# Editing a minibinder against a DUF6762 family protein

An isoleucine on a loop sits at the heart of this site, where two of the binder's helices converge on it. It belongs to our target, a DUF6762 family protein from Clostridium tyrobutyricum. Every structure and outcome here is computed, with nothing measured at the bench.

The target: MDFSTLVLIEKDRDTGLIKNRLGSYNAVDGAQYIRKMYYDGNCVNVYFNTNKDVEDWQYYAIFDMFEKYKFNENNFEIEEVEDEYNPTWIVKFDYNNDHNLMENRLNTLCNLINTCINKVFNDIEDKRQEYED

Our starting minibinder, 86 residues long: MTKEEAYAAVLRKLKRKLDKAFSASIDDSKEAVEFLKEMIKILKDAGRPEDKKLIAALEYNLKVVTETYEEFLAAQEASEASSSNN

Computed backbone of the complex, before any changes:
């Protein structure tokens, strides 16, 4: 993944094809966790994961301890994505056609992702016995 | 297998390649470009009128993915130039 640029496309909900290219934005730390990003005609959808494989016990501990509330405090809707190989979340927020405002929102999101991912790995370090079984 | 079933299978494969084209690697973007070119060629060779709208959509997707691939490649070359000091 190239961390210097994030490309936002509008996805056709029926076909899954690219309907429009909406913009390119400078990436900051945290962008390396993003797996896909698109506008669906209603909101921007961002999928991110741990960007590395985890053990089964870590998978559960990460979902339990990940601080999703920090995203809600910044007006990001966030949900866990089930049935992914690595812990994955989807974030939803409004599209803004002002380039600078949209870039600032993406930068805020990337910083939250980076902080929360790093923190959760630290928080689970001593939880192995609690989640093995 | 019906012609509709074959189209559906190819479209699912294209969707997976498009998902990778914007978030994975330069090689994945290049693969998506090549896959789109092949699909467009096959549909144009078949010459069916009902494919005209799909072909136009695929040509737009090819344009977007090609531009994205070129942008990623340029960014990679700039990064390598900056970090090539020994």
């Amino acid at each position: 993944m190239d961390f210097s640029t994030l490309v936002l496309i509008e996805k056709d909900r029926d076909t899954g094809l690219i309907k429009n290219r909406l913009g390119s934005y400078n990436a900051v730390d945290g962008a390396q966790y993003i797996r896909k990003m698109y506008y669906d005609g209603n909101c921007v959808n961002v999928y991110f994961n741990t960007n590395k494989d985890v053990e089964d016990w870590q998978y559960y501990a990460i979902f339990d301890m990940f601080e999703k509330y920090k995203f809600n405090e910044n007006n990001f809707e966030i949900e866990e994505v089930e049935d992914e190989y690595n812990p994955t979340w989807i974030v939803k927020f409004d599209y803004n056609n002002d380039h600078n405002l949209m870039e600032n929102r993406l930068n805020t999101l990337c910083n939250l992702i980076n902080t929360c991912i790093n923190k959760v790995f630290n928080d689970i370090e001593d939880k192995r016995q609690e989640y093995e079984d | 297998m019906t012609k509709e079933e074959a189209y559906a299978a190819v479209l699912r494969k294209l969707k997976r390649k498009l998902d990778k084209a914007f978030s994975a690697s330069i090689d994945d973007s290049k693969e998506a470009v090549e896959f789109l070119k092949e699909m467009i060629k096959i549909l144009k060779d078949a010459g069916r009128p009902e494919d005209k709208k799909l072909i136009a959509a695929l040509e737009y997707n090819l344009k977007v993915v090609t531009e994205t691939y070129e942008e990623f490649l340029a960014a990679q070359e700039a990064s390598e130039a900056s970090s090539s000091n020994n």

That isoleucine is target I18, flanked by hydrophobic I9 and L17, with V7 and positively charged K11, R21 and K36 nearby. The binder meets this surface mainly through helices 1 and 3. Each mutant edits the best binder so far, the baseline.

## F22->Y and L58->F

With F22->Y and L58->F, the complex is predicted to form less readily. Position 22, in helix 1, still rests against target V7, I9 and I18, and position 58, in helix 3, against L17. However, binder F72 leaves target V7, and binder K15 approaches target K11, a possible repulsion.

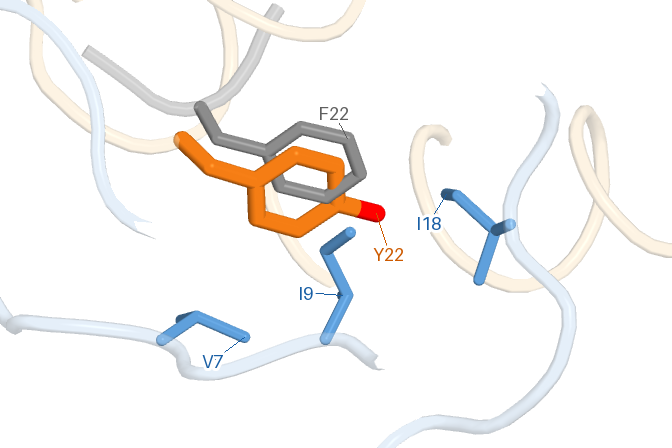
F22->Y beside target V7, I9 and I18, with the old side chain gray, the new orange and the target blue. Throughout, dashed lines are the polar contacts of just the one model drawn; some don't hold up in repeat predictions, and the text doesn't count them.

## F22->Y and Y60->F

For predicted binding, F22->Y with Y60->F is a large step backward. Y22 loses target V7. In helix 3, Y60 lies against target I18, K19 and N20, whereas F60 only grazes I18 and K19, so looser packing may be responsible.

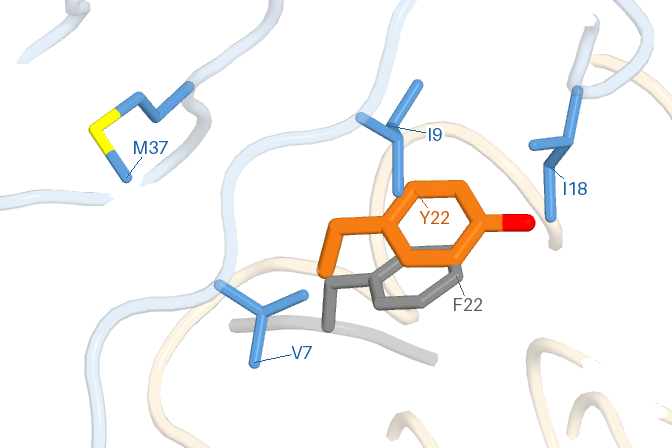
F22->Y with target V7, I9, I18 and M37.

## F22->Y and A57->L

F22->Y and A57->L are expected to make the binder far less potent. In the baseline, A57 of helix 3 just brushes target L17. The mutant has no reliable placement, so contacts cannot explain the loss.

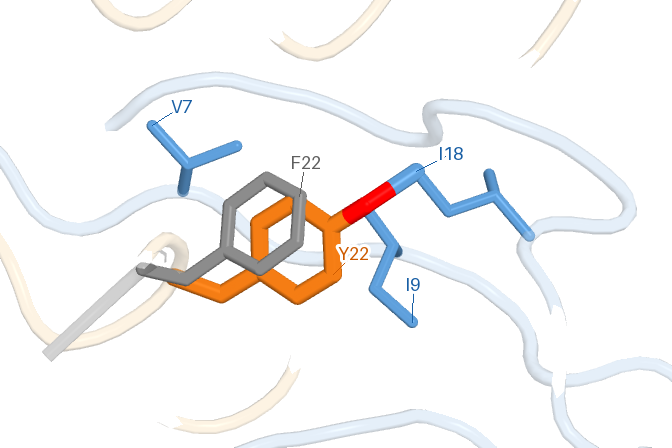
F22->Y near target V7, I9 and I18.

## F22->Y and D28->E

After F22->Y and D28->E, the modelled complex forms far less readily. D28, in helix 2, has no lasting target contact, and the mutant's position is too uncertain to reveal a cause.

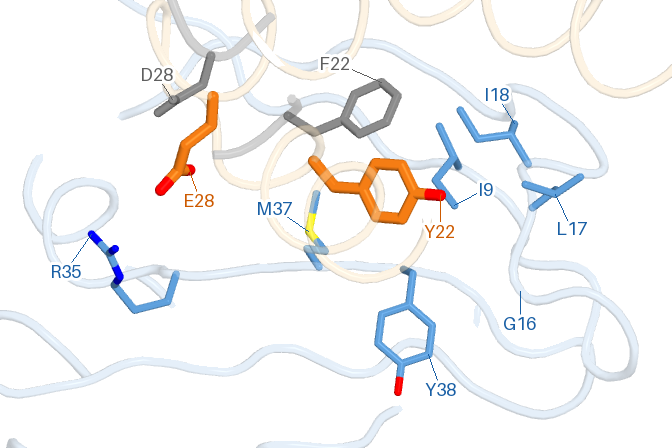
F22->Y and D28->E with target I9, I18, R35 and Y38.

## E71->N and A75->F

E71->N with A75->F is a major setback for predicted binding. In helix 3, E71 forms a salt bridge with target R21, and A75 skims target S4. Lost charge or added bulk could matter, but no trustworthy arrangement emerges.

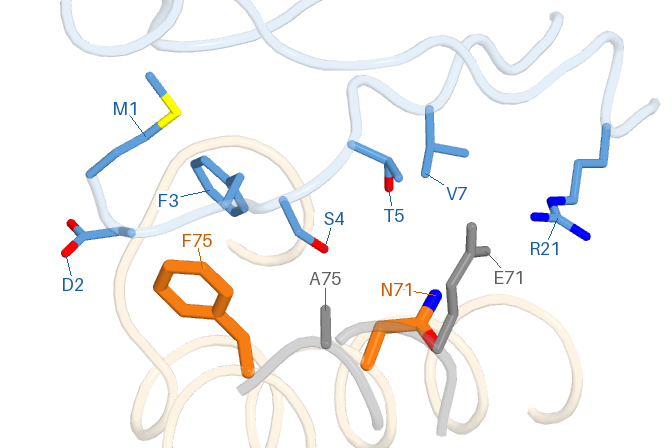
E71->N and A75->F with target S4, T5 and R21.

## V64->A and V65->M

V64->A and V65->M leave the binder far less potent in the prediction. V64, in helix 3, nestles against target I18 and R21, while V65 hardly reaches I18. Alanine might leave a gap, though the mutant cannot be placed reliably.

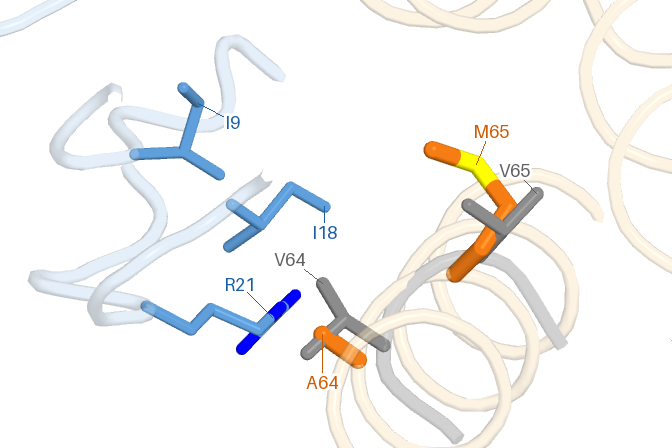
V64->A and V65->M with target I9, I18 and R21.

## K20->L and F22->Y

With K20->L and F22->Y, the complex is predicted to form far more readily, and both edits enter the baseline. The ring at 22 keeps target I9 and I18 and trades V7 for K11, K36 and Y38. Y22 also hydrogen bonds to the target backbone at G16, L17 and I18, and pairs backbones with M37. Binder A24 pairs similarly with target R35.

Tyrosine seems suited to a hydrophobic patch edged by exposed backbone. Yet it fares poorly with its earlier partners, and position 20, in helix 1, holds no steady contact before or after. L20 may help indirectly, so credit belongs to the pair.

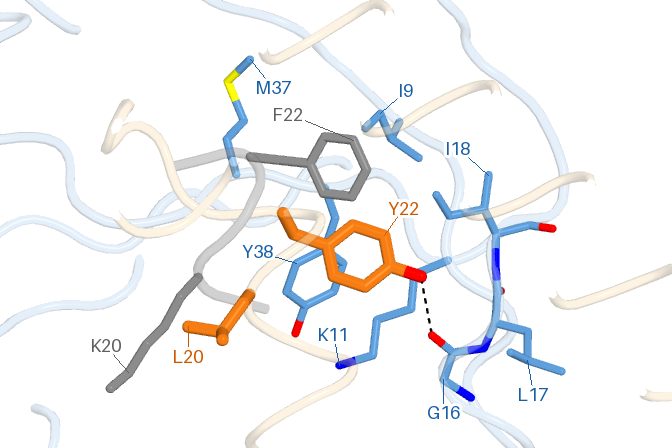
K20->L and F22->Y near target G16, L17, I18 and M37, with the old binder overlaid on the new pose.

## L58->F and F72->K

For computed binding, L58->F with F72->K falls far below this new baseline. F58 gains a firmer contact with target L17, but in helix 3, K72 only grazes target T5 and V7. Lysine probably replaces the ring against V7 poorly.

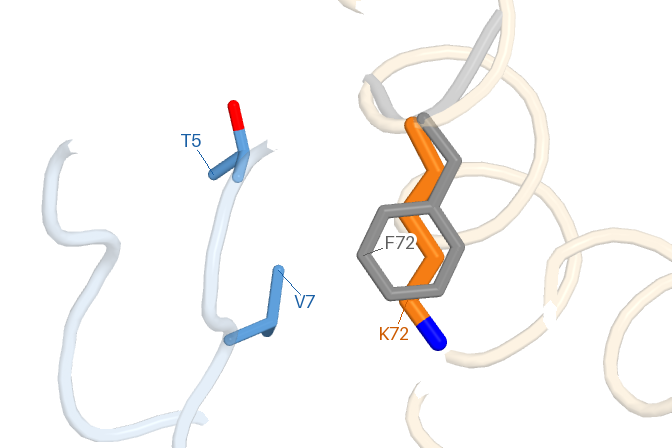
F72->K with target T5 and V7.

## K15->E and E71->V

K15->E and E71->V sharply reduce expected potency. Position 15, in helix 1, goes from brushing target D14 to a salt bridge with K11. But V71 gives up the bridge to target R21, the binder shifts, and Y22 loses its bonds to target G16 and L17. The losses apparently outweigh the gain.

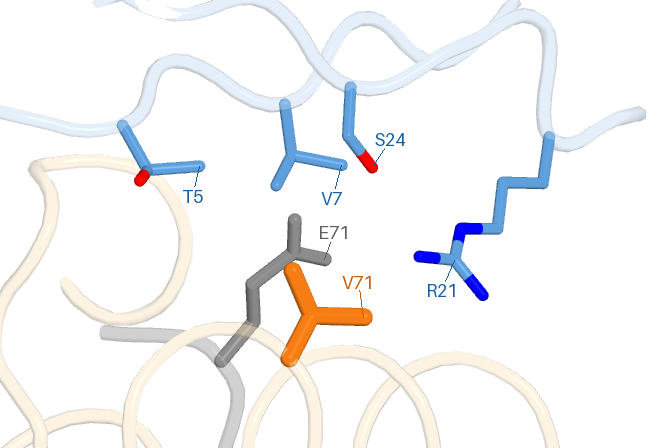
E71->V with target T5, R21 and S24.

## L58->H and E71->D

Given L58->H and E71->D, the modelled complex forms much less readily. Position 58 stays at the fringe of target L17. D71 keeps the bridge to target R21 but loses the T5 packing and S24 hydrogen bond, suggesting that reach matters alongside charge.

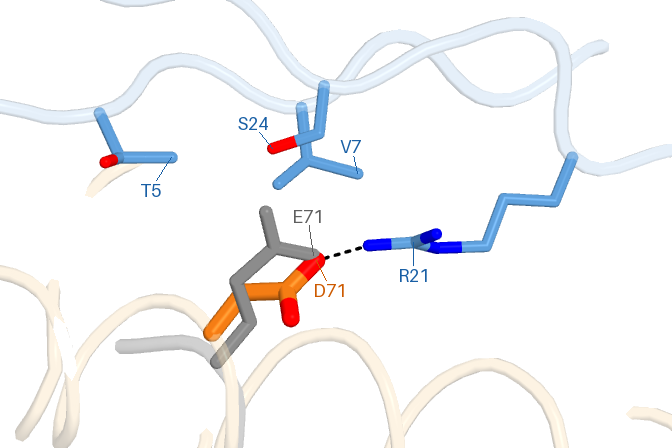
E71->D with target T5, R21 and S24.

## L11->K and D19->E

L11->K with D19->E improves predicted binding, and we carry both helix 1 edits forward. Binder position 11 has no steady contact either way, and E19 bridges target K11 and K36 just as D19 does. Binder A57 settles onto target L17, but the contacts offer no clear explanation.

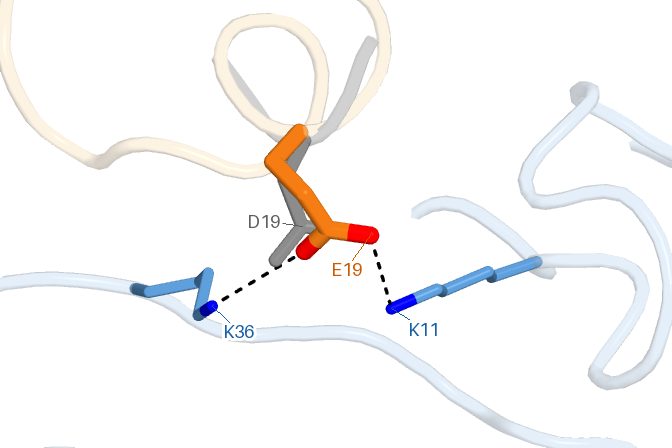
D19->E with target K11 and K36.

## Y22->G and Y60->F

Y22->G and Y60->F are predicted to make the binder much less potent. Glycine has no side chain to fill the space among target I9, I18 and Y38, and F60 loosens the contact with I18. Both could contribute.

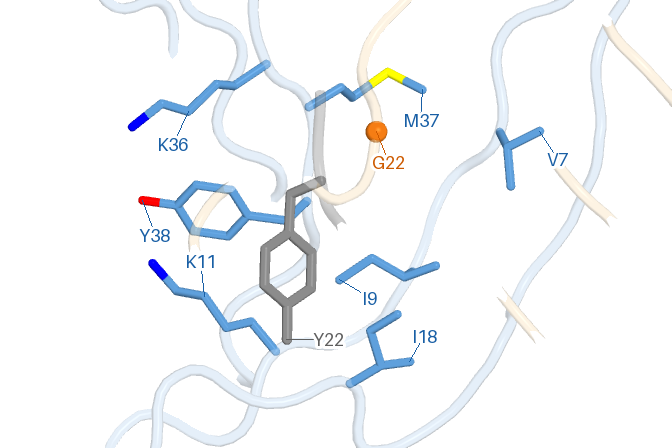
Y22->G with target I9, I18, M37 and Y38.

## Y22->F and E71->S

With Y22->F and E71->S, the complex is expected to form less readily. F22 preserves the ring's packing but, lacking the hydroxyl, loses the bonds to target G16 and L17. S71 loses target T5 and S24 and holds R21 by a hydrogen bond instead of a salt bridge. The surviving contacts may cushion the loss.

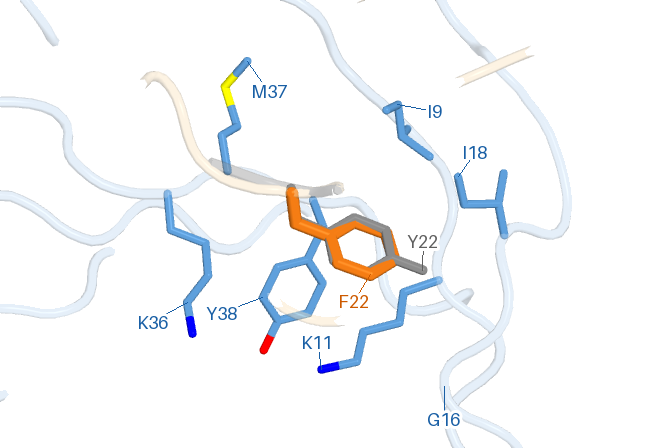
Y22->F with target I9, G16, I18 and Y38.

## E19->I and Y22->F

For modelled binding, E19->I with Y22->F is a large step backward. No dependable pose results. Isoleucine cannot form salt bridges with target K11 and K36, which plausibly compounds the missing hydroxyl.

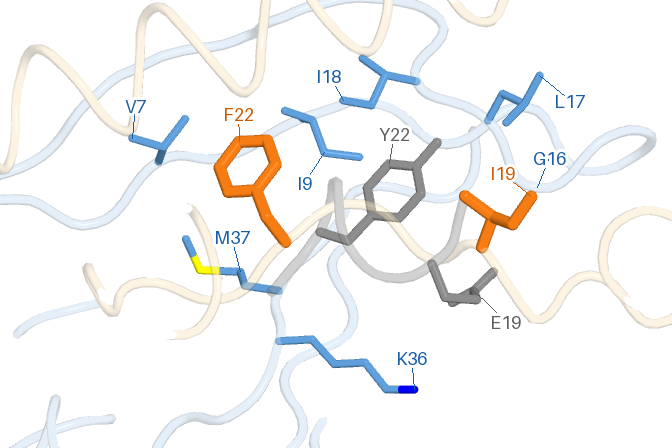
E19->I and Y22->F with target G16, L17 and K36.

## A21->V and F72->N

A21->V and F72->N greatly lower predicted potency. Position 21, in helix 1, stays against target I18. N72 exchanges packing on target V7 for contact with F3 and hydrogen bonds to S4 and T5. Meanwhile E19 loses target K11 and Y22 slips off target I18, so the new bonds may come at the central patch's expense.

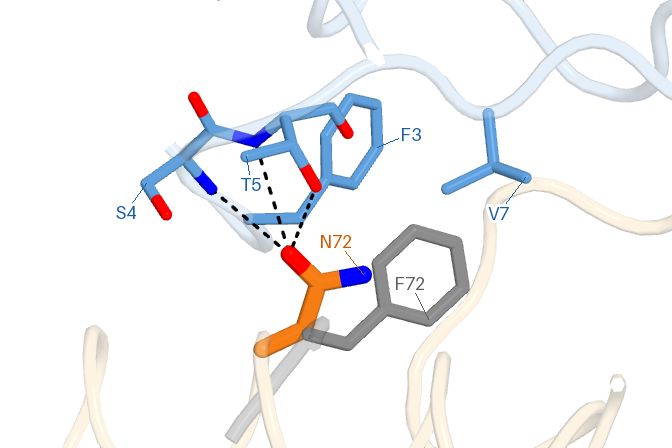
F72->N with target F3, S4, T5 and V7.

## E67->D and S79->G

After E67->D and S79->G, the computed complex forms about as readily, and the baseline stands. These helix 3 positions lose only glancing contacts, with target R21 and D2 respectively, which presumably contribute little.

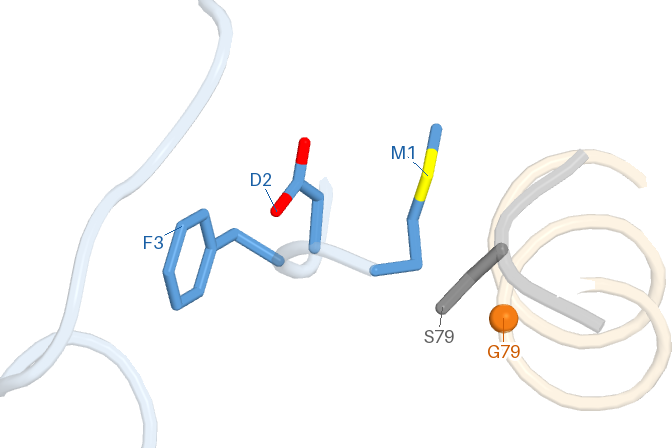
S79->G with target M1, D2 and F3.

## E67->K and A75->I

E67->K with A75->I is neither a gain nor a loss for predicted binding, so we keep neither. K67 leans on target R21 despite their like charges. Position 75 goes from skimming target T5 to resting on F3, while binder A24 leaves target I34. These effects may cancel, or simply be small.

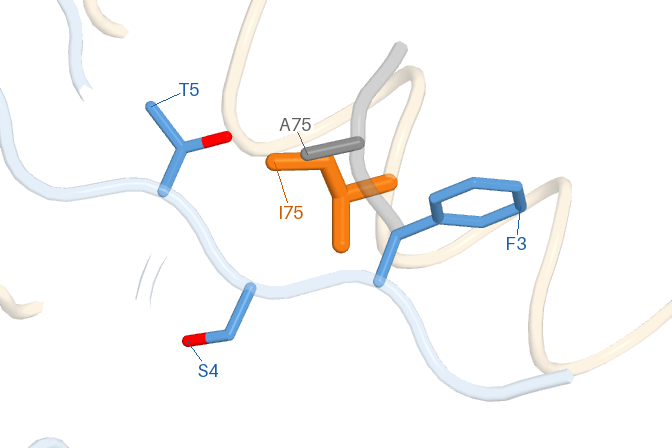
A75->I with target F3, S4 and T5.

## Y22->G and F72->L

Y22->G and F72->L are expected to leave the binder far less potent. L72 still covers target V7 and adds T5. G22 retains only its backbone bond to target M37, and binder E19 loses its salt bridges, making the missing tyrosine the likelier cause.

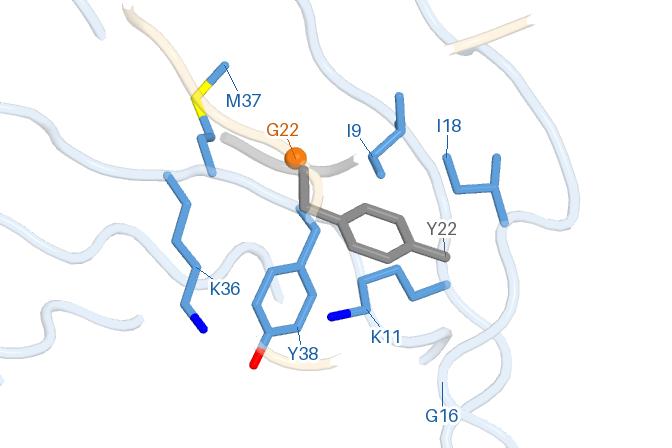
Y22->G with target K11, I18, K36 and M37.

## What this target wants

The best design carries L11->K, D19->E, K20->L and F22->Y. Its interface is confidently modelled, and its predicted binding far exceeds the starting design's.

Its sequence: MTKEEAYAAVKRKLKRKLELAYSASIDDSKEAVEFLKEMIKILKDAGRPEDKKLIAALEYNLKVVTETYEEFLAAQEASEASSSNN

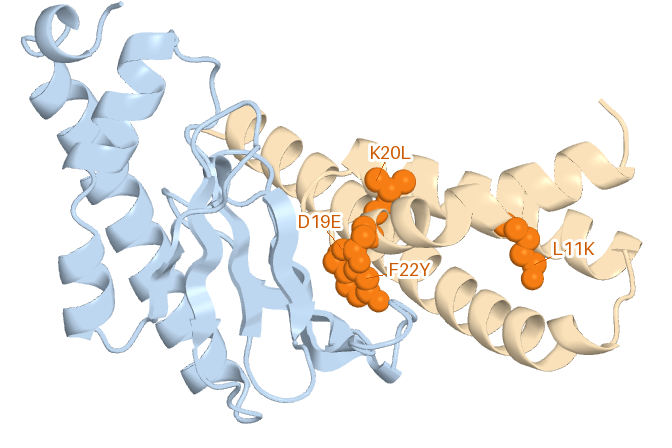
The final complex, with the target pale blue, the binder pale orange and changed side chains as orange spheres.

The predictions favor tyrosine at binder position 22, accompanied by L20, with its ring among target I9, I18 and Y38 and its hydroxyl toward the loop backbone. They favor glutamate at 19, facing target K11 and K36, and at 71, reaching target T5, R21 and S24. Hydrophobic side chains complete the surface, with V64 against target I18 and F72 against V7. Binder S23, A24 and N61 bond to the target backbone but go untested.

Because the edits come in pairs, these preferences are inferences. Still, the predictions argue against removing the ring at 22, neutralizing 19, shortening 64 or 71, or making 72 polar, and they leave the most freedom at peripheral positions such as 67 and 79.